Student: The target is a prolyl 4-hydroxylase alpha subunit Fe(2+) 2OG dioxygenase domain-containing protein from Hyphomicrobiales, and the design is a 90-residue minibinder.

Target: MFWTKGERVYDPKVREAYNCKWVDEDLAGLTCGLIGRHEKTAIARERVEPMEIVCYPPGNGSERHLDGPHRSHSIVYFLNGGYGGGELAFDSGEVFRNLPVGSAVVWQNGPEAWHACLPITSGFKWIVVSWVRHAHALGAEREIHAQFRPKVEAESA

Starting binder: MIEEINFGITPEDIEEIFEDAKREVREELAELGGDEDAYLERLFRKFQEDPSEFADELAEKVFNGEATEVEKLLFARLLRKVFRVMLVLQ

Co-folded model of the target and the binder:
């Protein structure tokens, strides 16, 4: 479940942070509700991927990236404040920092959704990331689920 | 399209979340026959002194594998309660 060792993950879609996968049906339900408003219809639970609890220590962050074309939406739930740096920054110019505990930022993925988590300068930043797949991408979910085991599960098991 | 959502969690809600989590951890530990009340109270006093620092230290210990069983249980209960409060406020 959790990484017990701080490792820098250096991969095009990856952040420099600690993370673990987490499945919680109440949080998945919250995500479904939020995205259902955007799509104006109930969305299938299986579109919600296993979530990540992410911790950014000082000096860590996530370089500018897209979350992937198979995902219709991304959600970041903010768990704490009081850290320096760590802005969730989009290419559009929008920046989110030090949001109250229990805030969320929801966005549609697409070519305009390039974003980063700027380096942490003090304290620790805690978030939960929830990704929602396009309905047409559900066939690939089995392969994505299998991929969760090679790196993260081997270290936390 | 980017949307910011504030669920309206108040400082009073956060304080209640911590008290509820502390109560649940105490009850679970008592069922296991342990007496960790003094330790749990020390953890809670650290929270009252500096909630942000306490949360950072607790979570770092959990991710580094250095957390005690009490600390792991408290972390898990705190996290679930934050999300349950957001779900209620939705």
């Amino acid at each position: 479940m959790f990484w017990t060792k701080g490792e820098r993950v250096y991969d095009p879609k990856v952040r420099e942070a600690y993370n673990c996968k987490w499945v919680d049906e109440d949080l998945a339900g919250l995500t479904c509700g939020l995205i259902g408003r955007h799509e104006k219809t109930a969305i299938a639970r299986e579109r919600v991927e296993p979530m990540e609890i992410v911790c950014y220590p000082p000096g860590n962050g996530s370089e500018r990236h897209l979350d992937g074309p198979h995902r219709s939406h991304s959600i970041v739930y903010f768990l704490n404040g009081g850290y320096g740096g760590g802005e969730l920054a989009f290419d559009s110019g929008e920046v989110f920092r030090n949001l109250p505990v229990g805030s969320a930022v929801v966005w549609q993925n697409g070519p305009e959704a390039w974003h980063a988590c700027l380096p942490i300068t003090s304290g620790f930043k805690w978030i939960v990331v929830s990704w929602v797949r396009h309905a047409h991408a559900l066939g690939a979910e089995r392969e994505i689920h299998a991929q969760f085991r090679p790196k993260v599960e081997a270290e936390s098991a | 399209m980017i949307e910011e959502i504030n669920f309206g969690i108040t400082p009073e809600d956060i304080e209640e979340i911590f008290e509820d989590a502390k109560r649940e951890v105490r009850e679970e530990l008592a069922e296991l026959g342990g007496d960790e009340d003094a330790y749990l109270e020390r953890l809670f006093r650290k929270f009252q002194e500096d909630p942000s620092e306490f949360a950072d230290e607790l979570a770092e210990k959990v991710f580094n594998g250095e957390a005690t069983e009490v600390e792991k249980l408290l972390f898990a209960r705190l996290l679930r309660k934050v999300f349950r409060v957001m779900l209620v406020l939705q």

How does the binder sit?

Tutor: Every structure and outcome here is computed, and none is measured. The binder's opening strand region forms backbone hydrogen bonds with target A104, V106 and Q108. Its third helix lies against target F124 and W126, while its fourth covers a hydrophobic patch including target W22, L27 and L30.

Student: Which way does the binder substitution M86Y shift affinity?

Tutor: Sharply downward, in the prediction. M86, on the fourth helix, rests against target L30 and G102, whereas the tyrosine mutant cannot be placed reliably. A rigid ring may not fit where flexible methionine does.

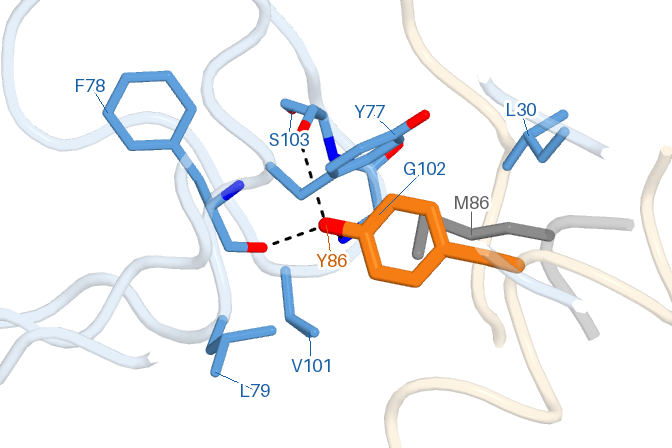
M86Y is shown with the old side chain gray, the new one orange, and target residues including L30, Y77 and G102 blue. These views use one predicted model apiece and draw its polar contacts as dashes; a bond that most other predictions lack is treated as absent in the text.

Student: Is E4I likely to reinforce the interaction?

Tutor: No, it is predicted to undermine it. On the binder's strand, E4 touches target F96 and L99; isoleucine keeps only F96. The longer glutamate may span that surface better.

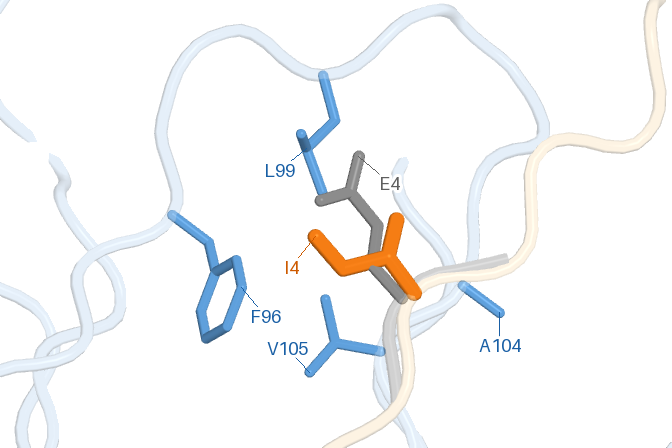
E4I is shown with target F96 and L99.

Student: Could F83Y give the binder a tighter hold?

Tutor: No, a much looser hold is expected. F83, on the fourth helix, nestles among target W22, L27, Y77, L79 and V128. The mutant has no dependable pose, but burying a hydroxyl in such a hydrophobic pocket is plausibly costly.

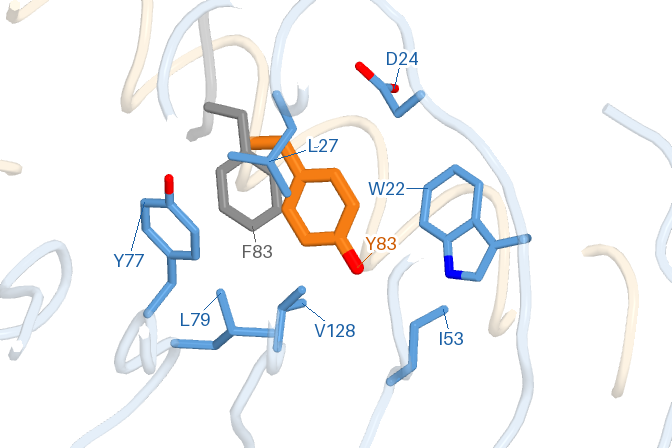
F83Y is shown with target W22, L27, Y77, L79 and V128.

Student: Where does F83W move affinity?

Tutor: Predicted affinity drops, though less than with tyrosine. Again the mutant's placement is uncertain. Both replacements are larger than phenylalanine, suggesting that the pocket has little spare room.

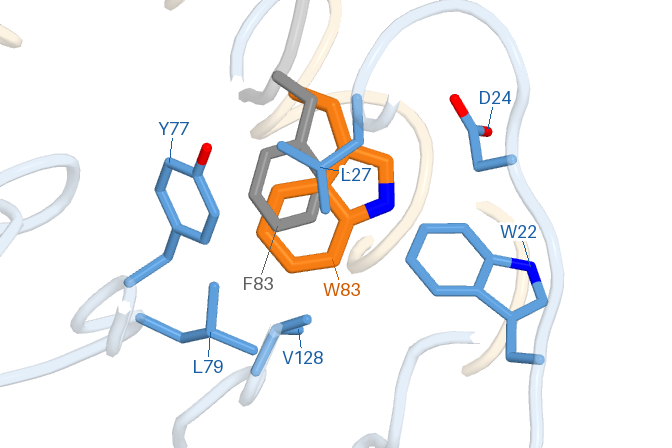
F83W is shown with target W22, L27, Y77 and V128.

Student: Does R84K strengthen the interaction?

Tutor: No, the computed strength stays about the same. Binder R84 forms a salt bridge with target D26, which lysine only grazes. Elsewhere, binder M1 gains contact with target H38, and binder F63 loses target N19. The bridge seems dispensable, at least with the positive charge retained. The starting design remains the current lead.

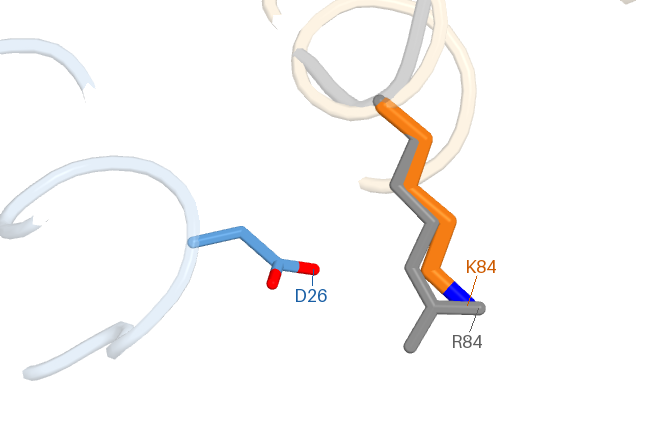
R84K is shown with target D26.

Student: Might M86T tighten the hold?

Tutor: No, the modelled hold is far looser, and no trustworthy pose emerges. Short, branched threonine probably cannot reproduce methionine's reach to target L30 and G102.

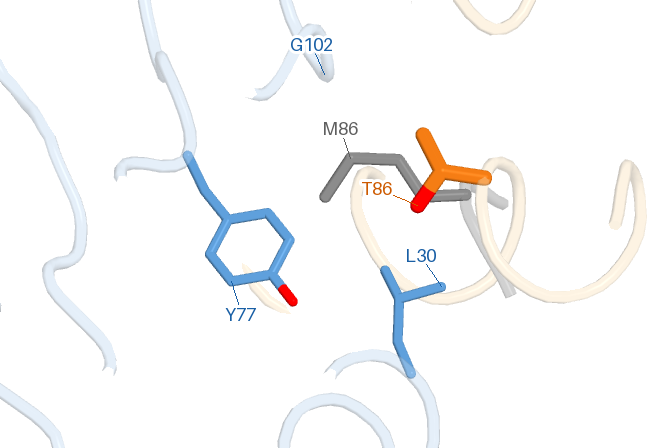
M86T is shown with target L30, Y77 and G102.

Student: In which direction does S52N take affinity?

Tutor: Upward, by a large predicted margin. On the third helix, S52 merely brushes target G81. Asparagine hydrogen-bonds to that glycine's backbone and packs against both it and target G82. Glycines leave their backbone accessible, which may suit the longer amide.

Nearby, binder A55 gains contact with target N80 and a hydrogen bond from its backbone to target W126, while binder D56 meets target G123. Binder F63 loses target N19 and W126, and binder F83 loses target L79. This mutant becomes the current lead.

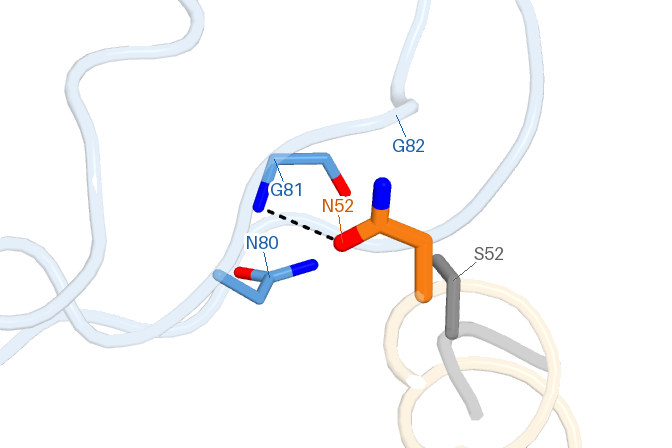
S52N is shown with target N80, G81 and G82.

Student: With S52N in place, is E3V likely to reinforce binding?

Tutor: No, binding is predicted to weaken. Valine keeps the strand's backbone hydrogen bond to target V106, and binder I9 gains target V101, but binder N52 loses its hydrogen bond and packing at target G81 and G82. That loss may be the cost, though the local contacts don't explain why it occurs.

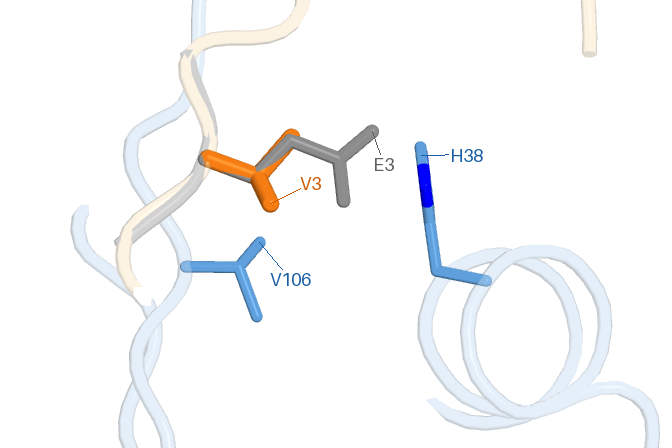
E3V is shown with target H38 and V106.

Student: Could L58F give a firmer grip?

Tutor: Yes, a firmer grip is expected. L58, on the third helix, has no lasting contact with the target, while phenylalanine reaches target W126. Binder I14 also picks up target V101, although binder F7 loses its packing on target G102, and binder A55 loses target N80 and W126. Packing between aromatic rings plausibly outweighs those losses. The current lead now carries S52N and L58F.

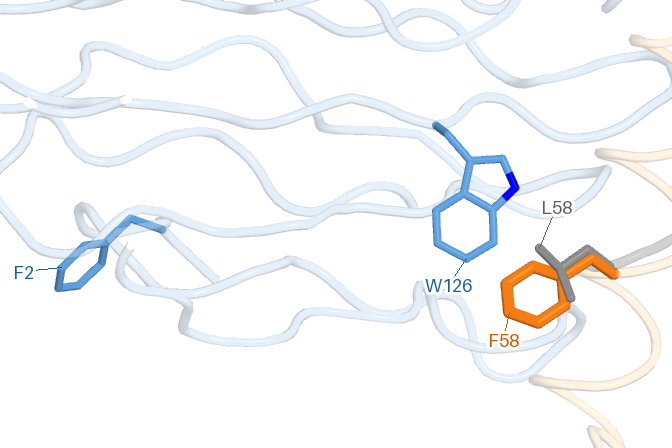
L58F is shown with target F2 and W126.

Student: How does V82S shift affinity?

Tutor: Computed affinity falls steeply. V82, on the fourth helix, only skims target V101, and serine makes no consistent contact. Binder I14, L79 and M86 also lose target V101, V128 and Y77, respectively. Valine may support the surrounding hydrophobic side chains in a way that small, polar serine cannot.

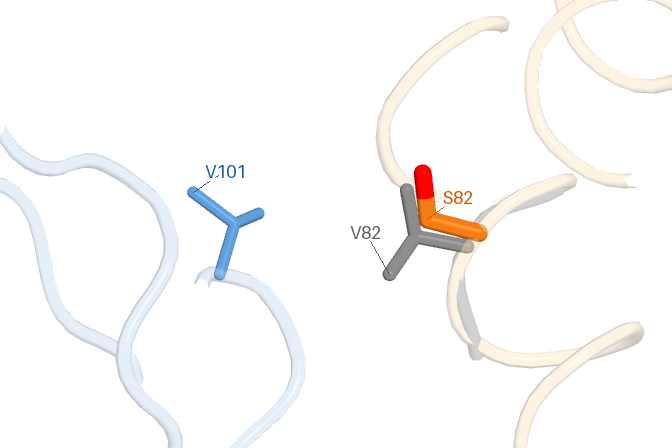
V82S is shown with target V101.

Student: Is the interaction reinforced by F63Y?

Tutor: No, the prediction has it undermined. In the current lead, F63 on the third helix touches target R15, A17, Y18, C55, P57 and F124. Tyrosine retains only Y18 and P57, and binder L79 loses target V128. The added hydroxyl may push the ring out of its seat.

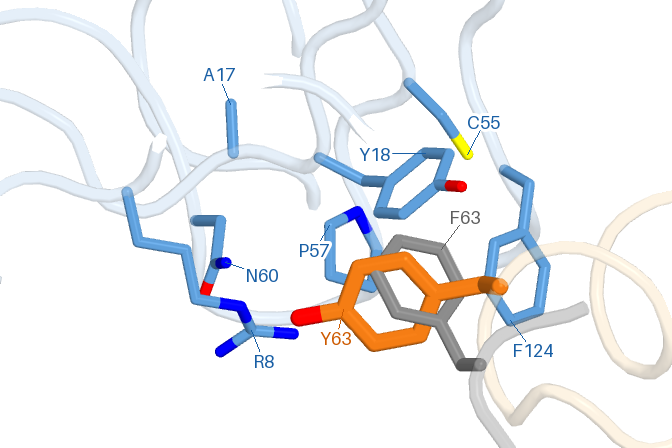
F63Y is shown with target A17, Y18, C55, P57 and F124.

Student: Could F63A make the hold tighter?

Tutor: No, it is predicted to be much looser. Of the ring's contacts, alanine keeps only target Y18. Binder V62 trades target Y18 for W3, and binder F7 regains target G102, but these apparently cannot compensate for vacating the pocket.

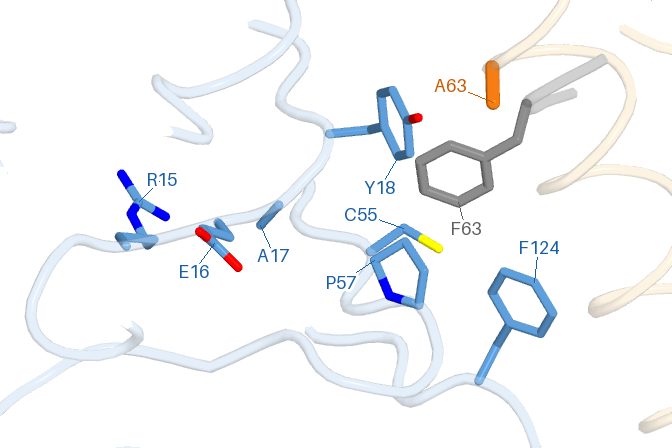
F63A is shown with target R15, A17, Y18, C55, P57 and F124.

Student: Which way does affinity go with M1V?

Tutor: Downward, as modelled. In the current lead, M1 lies against target H38 and shares a backbone hydrogen bond with target Q108. Valine preserves the bond but loses the packing, probably because it is shorter.

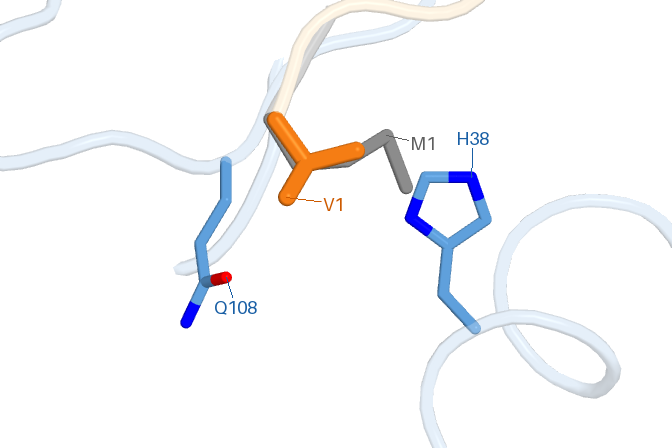
M1V is shown with target H38 and Q108.

Student: Would M86S strengthen the interaction?

Tutor: No, it is expected to weaken it greatly. M86 contacts target L30, Y77 and G102 in the current lead, and the serine mutant has no reliable placement. Together with tyrosine and threonine, this suggests a need for a long, flexible, nonpolar side chain.

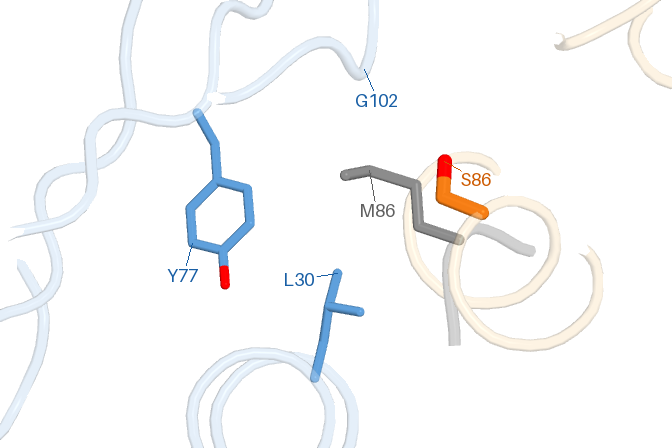
M86S is shown with target L30, Y77 and G102.

Student: Can F58N tighten the binder's grip?

Tutor: No, the computed grip is far looser. Asparagine gives up the ring's packing on target W126 and finds no stable partner. Binder I14, V62 and L79 lose target V101, Y18 and V128, respectively. Binder F7 and V62 gain target G102 and W3, and binder N52 hydrogen-bonds to target N80, apparently to little avail. Since leucine also lacks steady contact here, an aromatic ring seems the better match.

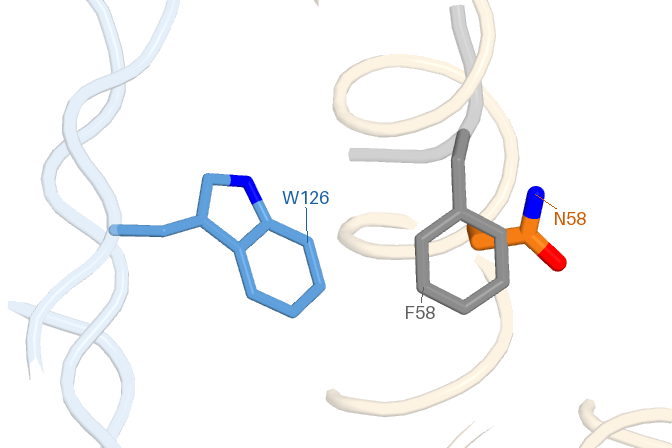
F58N is shown with target W126.

Student: Which design is best overall?

Tutor: The one carrying S52N and L58F. It is predicted to bind far better than the start, and its interface is modelled with confidence.

Final binder: MIEEINFGITPEDIEEIFEDAKREVREELAELGGDEDAYLERLFRKFQEDPNEFADEFAEKVFNGEATEVEKLLFARLLRKVFRVMLVLQ

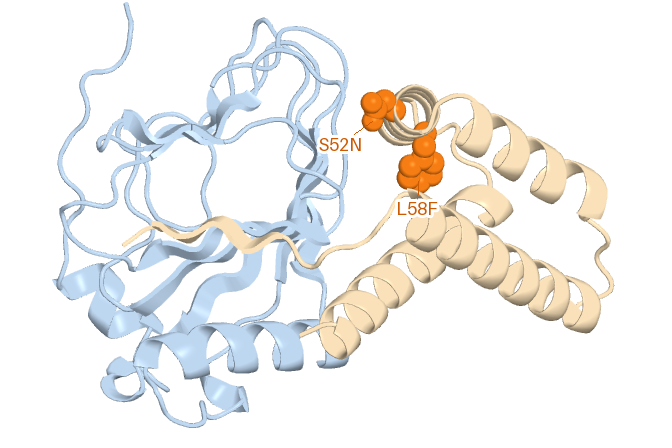
The final complex is shown with the target pale blue, the binder pale orange, and the side chains from S52N and L58F as orange spheres.

Student: What does this target want from a binder?

Tutor: The predictions favor a strand paired with the target's backbone, plus closely fitted hydrophobic side chains on the helices. On the binder's third helix, they favor asparagine at 52 beside target G81 and G82, phenylalanine at 58 against target W126, and phenylalanine at 63 among target Y18, C55 and P57. On the fourth, they favor phenylalanine at 83 in the pocket around target W22, methionine at 86 against target L30, and valine at 82 as likely support.

At the binder's N-terminal end, they prefer M1, E3 and E4 to the branched replacements tried, while position 84 accepts arginine or lysine. They disfavor adding a hydroxyl to binder F63 or F83, enlarging F83, putting tyrosine at 86, and placing small or polar side chains at 58, 63, 82 or 86.